# A nanobody against the helix and loop of a DUF6455 protein

A tryptophan, the largest of the side chains, marked this site on a DUF6455 domain-containing protein from Rhodobacterales. It sat on a short helix, followed by a loop carrying histidine, proline and valine. The binder was a nanobody, and both chains are numbered sequentially here, without an antibody numbering scheme.

Target sequence: MRPMGDTRAHFWLMMRMSKTVGVDLGEALREGRLSARSYADAVTRCRGCDNAQGCAAWLDQTETAAHTPVYCRNADVFDGLSRA

Starting nanobody: QVQLVESGGGLVQAGGSLRLSCTASGRNLSRYDNAWFRQAPGKEREFLATVLPKGDKKYYMDSVKGRFTISRDKGKNTVYLQMDSLKPEDTAVYYCTAEDFDPDGSKYWGQGTQVTVSS

Predicted complex (target, then binder):
């Protein structure tokens, strides 16, 4: 099992991803559309991702995107929150 | 509008090598994010490697890093996966992808090519 990634680094990757795909995670938490447990699980999945460097590089190249990259373990979270 | 066709799979002995090809029709692959996945029977589809369009930056999962190499040939509109030091655990159907992240963009998947590594 690969060691988990740094919590702070993966928190920022998730914040950058949310901005890029047009999802406000903070608002979703405040409005109850995303539970605190679901958020914690998402952070854990992100920390378990082996492609953190590729994700960061993709975020560096991408200002906006209609969806997360195919390898993102949190695609279901972001896709579920992208609705109005 | 984009069709992806994988080729180059087959039967190989452990320790051997194969090069998979993924050729696109319709559009130039070099603008897209390209990736390879595999799926063994009874397992979830596994991400292996990706190449980004700007700078041709390449990223690999730890399970294949050092053994597999993703590359592109822009003249042939083809993405490759060079697989060296193959193990029986690498037996799977291998899929290539191309992704367009624009609002009208799509994810494209090939139909897959079988790789079987015998001991």

All structures and binding outcomes were computational estimates, and none was measured.

In the starting model, the nanobody's Phe101, in CDR3, lay against the target's Trp58 and the adjoining loop. From CDR2, Leu52, Lys54 and Tyr59 covered the target helix between Gln53 and Gln61. Framework residues Phe37 and Trp109 met the target's Val70, while Phe47 met its Asn51 and Tyr71. Every substitution below was made in the nanobody, and each variant was built on, and compared with, the best design so far.

## D104P

D104P was predicted to diminish binding sharply. Asp104, in CDR3, had no steady contact with the target, yet the variant could not be placed reliably. Proline restricts the backbone, and a second one directly after the nanobody's Pro103 may have distorted the loop.

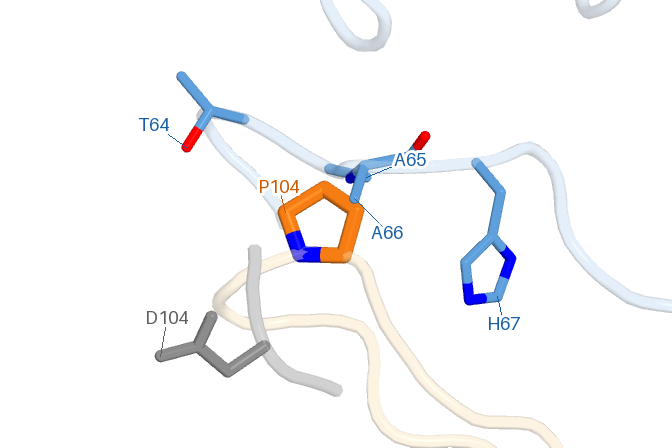
D104P, overlaid on the earlier pose near target Ala66 and His67, with the old side chain gray, the new one orange and target residues blue. Throughout, dashed lines are the polar contacts of just the one model drawn; the discussion ignores those that don't recur across predictions.

## K54Y and Y59Q

With K54Y and Y59Q, the modelled interaction became much weaker. In CDR2, Lys54 had rested on the target's Gln61 and hydrogen-bonded to it through its backbone, while Tyr59 had covered Gln53, Gly54 and Ala57. No dependable pose emerged, and the two effects could not be separated.

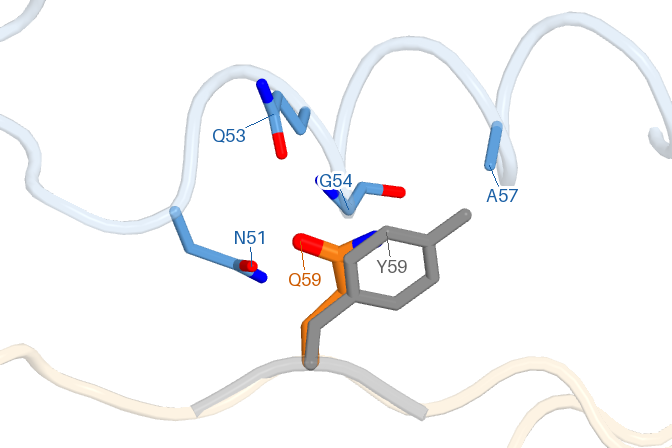
Y59Q, overlaid on the earlier pose beside target Gln53, Gly54 and Ala57.

## G105Y

G105Y left predicted binding about the same and was not kept. The CDR3 glycine had no steady partner, whereas tyrosine reached the target's Ala66 and His67. However, the nanobody's Asp100 and Lys107 lost their contacts with His67, so gains and losses may have cancelled.

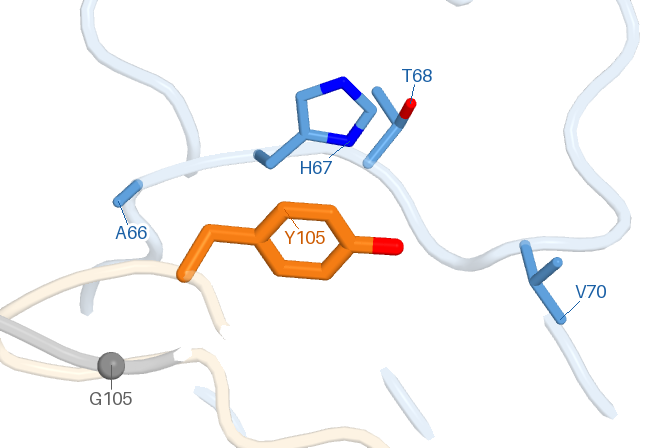
G105Y beside target Ala66 and His67.

## Y59N and F101V

Y59N with F101V was far less likely to bind, by the model. Phe101 had nestled among the target's Trp58, Ala65, His67 and Pro69, with a backbone hydrogen bond to Ala66. Removing its ring together with the one over the helix left no convincing complex. Either loss could have been responsible.

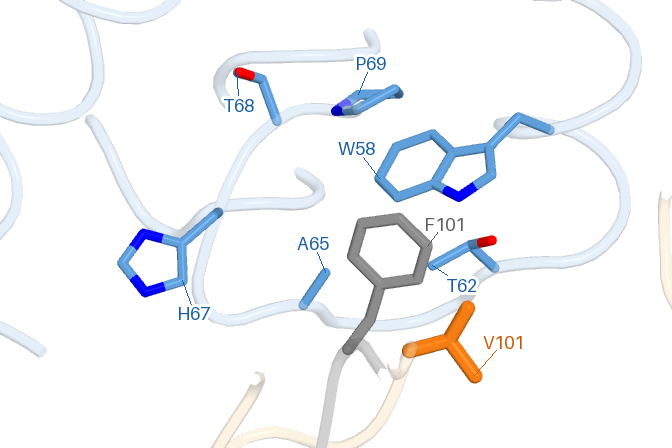
F101V among target Trp58, Ala65, His67 and Pro69.

## P103D

P103D was predicted to bind much worse. Pro103, in CDR3, had only grazed the target's Ala66, so that contact hardly explained why the pose became uncertain. A change in the loop's preferred shape was one possibility.

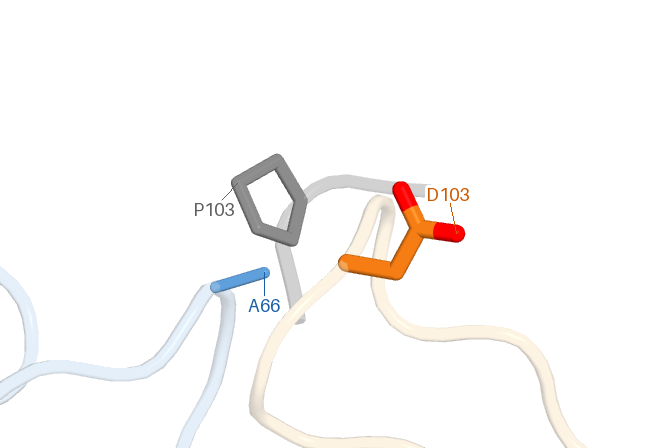
P103D near target Ala66.

## L52M

L52M made little difference to the modelled interaction and was set aside. Methionine covered the target's Ala57, Trp58 and Gln61 as leucine had, suggesting that either nonpolar chain suited this CDR2 position. The nanobody's Lys54 lost its hydrogen bond to Gln61, while its Asp62 no longer sat close to the like-charged target Asp50.

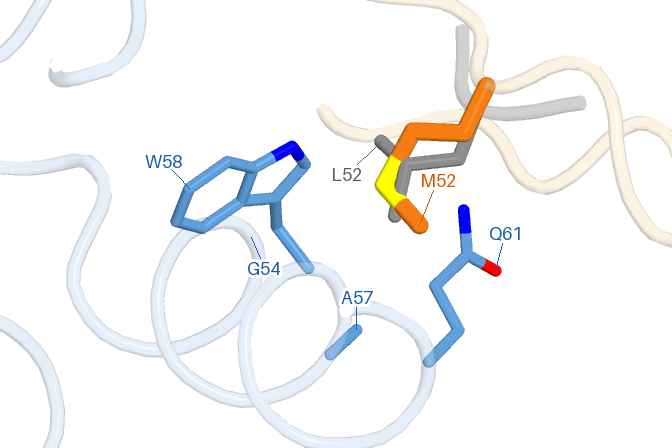
L52M against target Ala57, Trp58 and Gln61.

## P53W

P53W was predicted to boost binding and was carried forward. Pro53, in CDR2, had just brushed the target's Gln61, and tryptophan found no steady partner in this model. The neighboring Leu52 lost its contact with Gln61, and Lys54 its hydrogen bond. These contacts did not explain the gain, though replacing proline may have let CDR2 settle differently.

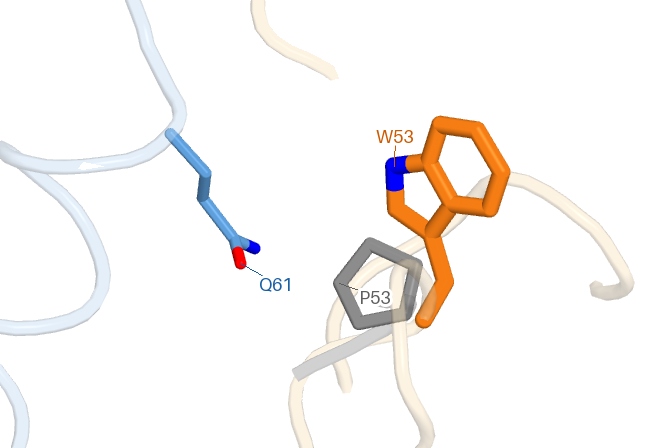
P53W near target Gln61.

## F101Y

F101Y greatly weakened the modelled interaction. Adding a single hydroxyl to the ring held among the target's Trp58, Ala65, His67 and Pro69 left the nanobody without a reliable pose. The largely nonpolar niche probably lacked either room or a hydrogen-bond partner for that group.

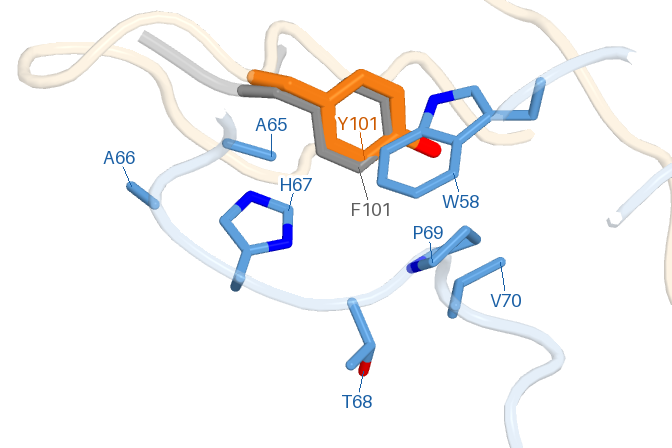
F101Y among target Trp58, Ala65, His67 and Pro69.

## K107Y

K107Y was predicted to bind worse. In the best design so far, this CDR3 lysine lay along the target's His67 and Val70 and hydrogen-bonded to the backbone of Thr68. Tyrosine preserved the packing but not the bond. A flexible chain ending in an amine seemed better suited to the edge of this loop.

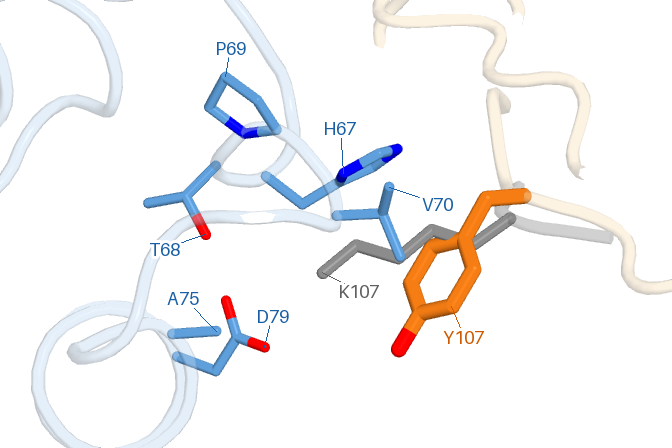
K107Y beside target His67, Thr68 and Val70.

## E99D and D104P

E99D and D104P together were predicted to diminish binding severely. Glu99, in CDR3, had lain against the target's His67, Pro69 and Val70 and hydrogen-bonded to the Val70 backbone, while Asp104 had no steady partner. The variant could not be docked with confidence. It again contained consecutive prolines, although the shortened acid could also have contributed.

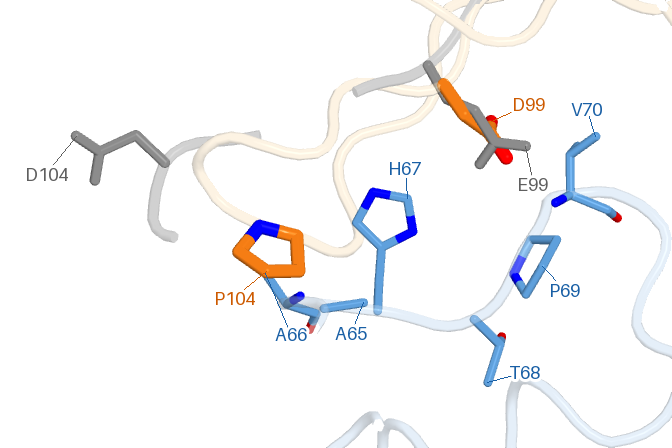
E99D and D104P, overlaid on the earlier pose along the target loop from Ala65 to Val70.

## E99D and P103D

E99D with P103D strengthened the modelled interaction, and both were retained. Asp99 kept the glutamate's contacts, including the bond to the target's Val70 backbone, and Asp103 still only skimmed Ala66. The nanobody's Lys107 gained a further hydrogen bond to Thr68, perhaps because CDR3 sat differently.

Neither substitution could be credited alone. P103D had fared badly in the starting design, so its effect apparently depended on Trp53, Asp99 or both.

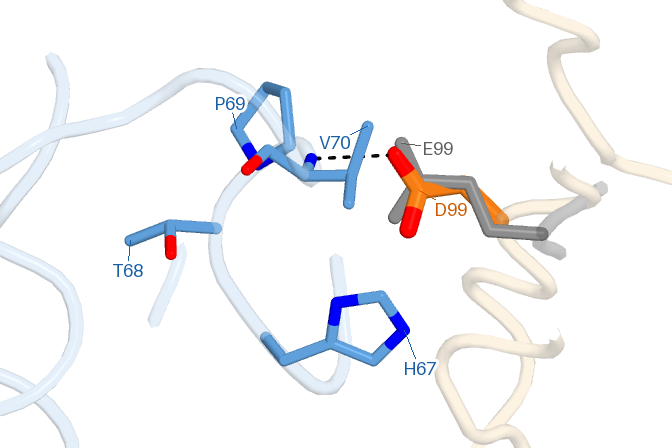
E99D beside target His67, Pro69 and Val70.

## K107Y

On this new background, K107Y made binding less likely, by the model. Tyrosine reached the target's Pro69 and kept a bond to the Thr68 backbone, but lost lysine's other bond to that residue. The nanobody's Asp99 left Pro69 and Val70 and hydrogen-bonded to His67. In both settings, then, the ring cost a bond to Thr68, a plausible reason for the decline.

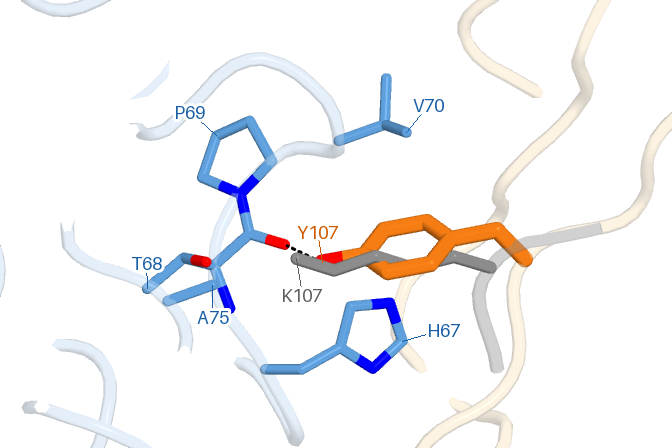
K107Y beside target His67, Thr68, Pro69 and Val70.

## Y59Q and D100Q

Y59Q with D100Q was predicted to bind far worse. Gln59 still met the target's Gln53 and Gly54 but no longer covered Ala57. In CDR3, Gln100 kept the bond to His67, as expected for one made through the nanobody's backbone. The adjacent Asp99 gained a bond to His67 but stopped packing against the target loop. Both regions had shifted, so neither substitution could be singled out.

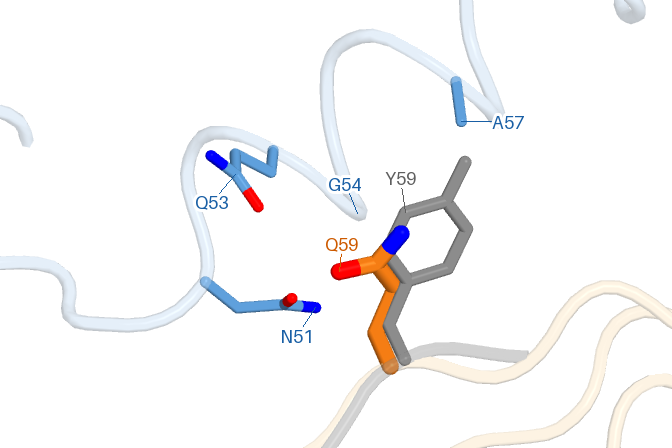
Y59Q over target Gln53, Gly54 and Ala57.

## G105Y

Here G105Y was predicted to diminish binding steeply. Glycine had lightly touched the target's His67, and tyrosine found no lasting contact. The nanobody's Asp99 slipped off Pro69 and Val70, and its Phe37 off Tyr71, despite new bonds from Asp99 to His67 and Lys54 to the Gln61 backbone. The reworked CDR3 may have relied more on glycine's flexibility than the original had.

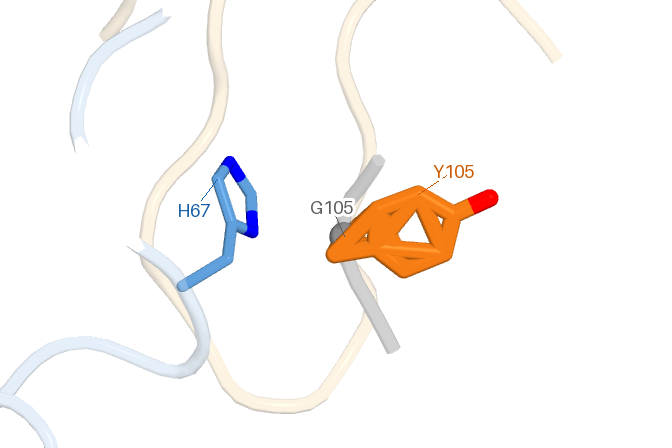
G105Y near target His67.

## D104P

With D104P, the modelled interaction grew stronger, and the substitution was adopted. Proline settled against the target's Ala66, where aspartate had made no steady contact, and the framework's Phe47 gained contact with target Asp50.

Both earlier variants containing Pro104 had also contained Pro103, whereas this one had Asp103. A single proline may have steadied a turn that two in succession strained.

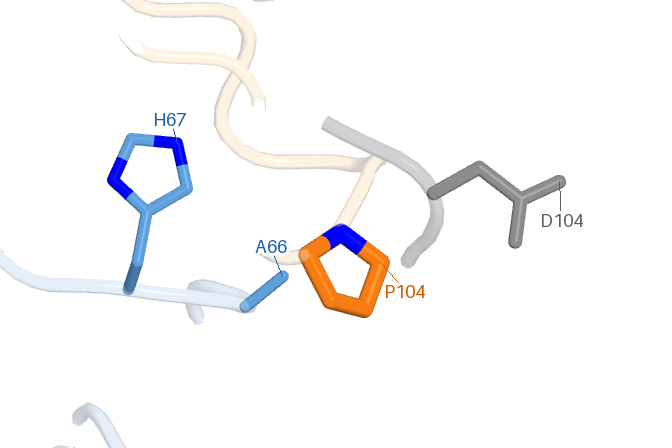
D104P near target Ala66 and His67, with the previous binder overlaid on the new pose.

## Y59F

Y59F was far less likely to bind, by the model. Phenylalanine covered the target's Gln53, Gly54 and Ala57 just as tyrosine had, although the nanobody's Trp53 lost a hydrogen bond it had by then formed with target Thr62. The hydroxyl evidently mattered to the prediction, but it had no identified bonding partner, and the contacts did not account for so large a drop.

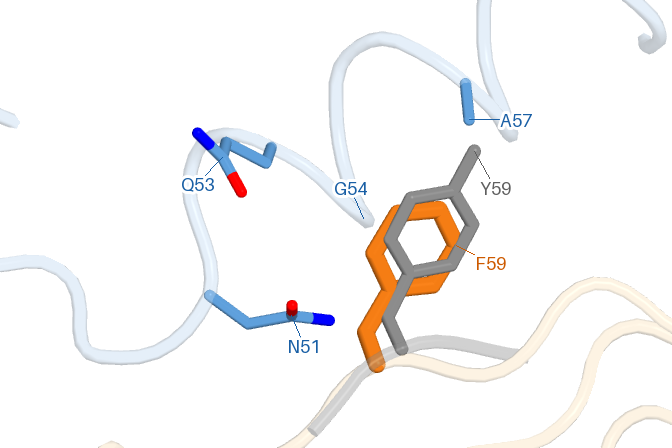
Y59F over target Gln53, Gly54 and Ala57.

## R31E and G105Y

R31E with G105Y weakened the modelled interaction. Arg31, in CDR1, had hydrogen-bonded to the backbone of the target's Thr64, a contact that glutamate, unable to donate such a bond, did not replace. Tyr105 and the backbone of Pro104 reached target Arg83, but Leu52 and Trp53 withdrew from Gln61, and the bond to Thr62 disappeared. The share due to each substitution remained unknown.

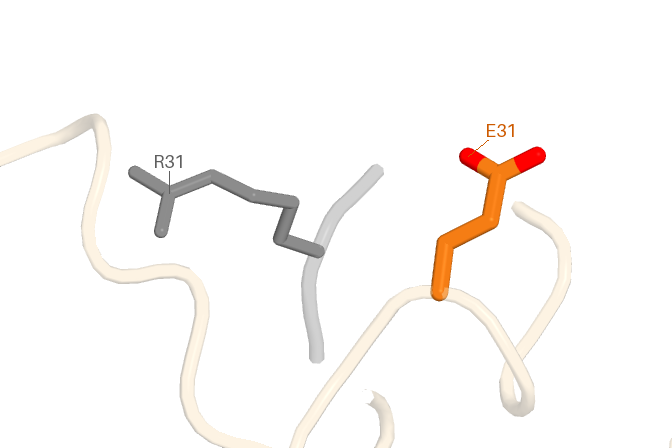
R31E, with the previous binder overlaid on the new pose and no target residue close enough to draw.

## Y59S

Y59S was predicted to bind much worse, and the model found no secure pose. Serine offered a hydroxyl but no ring to spread across the target's Gln53, Gly54 and Ala57. Taken with Y59F, this suggested that both parts of tyrosine were needed.

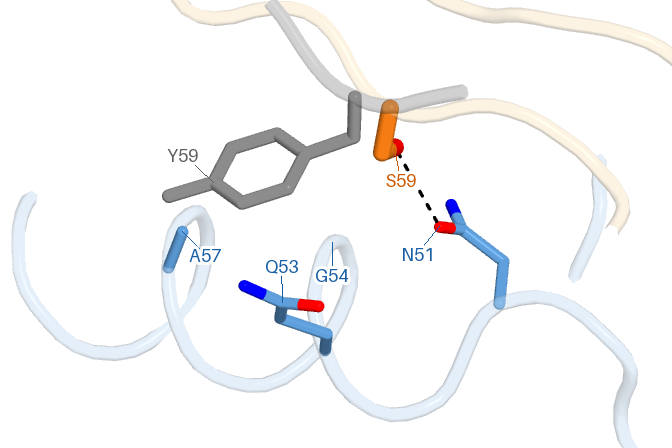
Y59S beside target Gln53, Gly54 and Ala57.

## K54S

K54S was predicted to diminish binding greatly. Lys54 had lain against the target's Gln61, and with serine the complex could no longer be modelled reliably. Lysine's length or charge may have helped position CDR2, though this modest contact did not fully explain the loss.

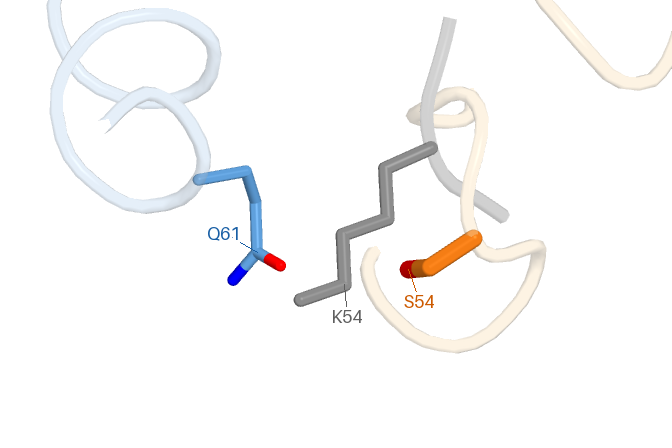
K54S near target Gln61.

## The resulting design

The best design overall carried P53W, E99D, P103D and D104P. It was predicted to bind far better than the starting nanobody, with a confidently modelled interface.

Final nanobody: QVQLVESGGGLVQAGGSLRLSCTASGRNLSRYDNAWFRQAPGKEREFLATVLWKGDKKYYMDSVKGRFTISRDKGKNTVYLQMDSLKPEDTAVYYCTADDFDDPGSKYWGQGTQVTVSS

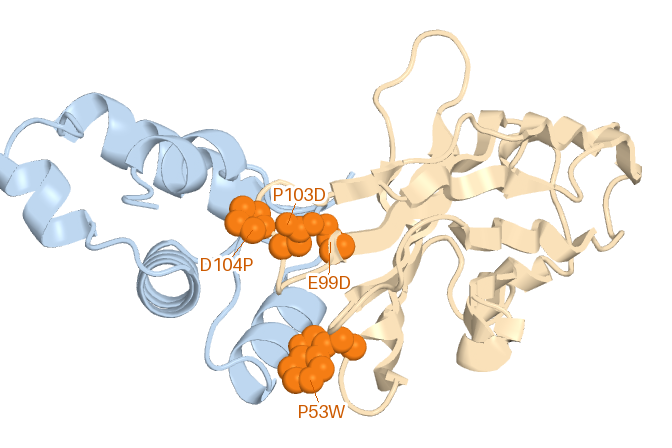
The final complex, with the target pale blue, the nanobody pale orange and the side chains that differ from the start shown as orange spheres.

## What the predictions favor

Over the target helix, the predictions favored tyrosine at nanobody position 59, with its ring across Gly54 and Ala57. They also favored lysine at 54 beside Gln61, and tryptophan at 53, which in the final model met Gln61 and Thr62. Leucine and methionine performed similarly at 52. The niche between the target's Trp58 and Pro69 preferred phenylalanine at 101.

Along the target loop, the favored residues read the exposed backbone: Asp99 bonded to Val70, Lys107 to Thr68 and Arg31 to Thr64. The framework's Phe37, Phe47 and Trp109 supplied aromatic packing around target Val70 and Tyr71, though they were never varied. Within CDR3, the best arrangement paired Asp99 with Asp103, Pro104 and Gly105.

The models argued against phenylalanine or serine at 59, serine at 54, tyrosine at 101 or 107, and consecutive prolines at 103 and 104. Tyrosine at 105 was neutral at best. Substitutions in the CDR3 turn were best judged together, since the same change could help or harm predicted binding depending on the rest of the design.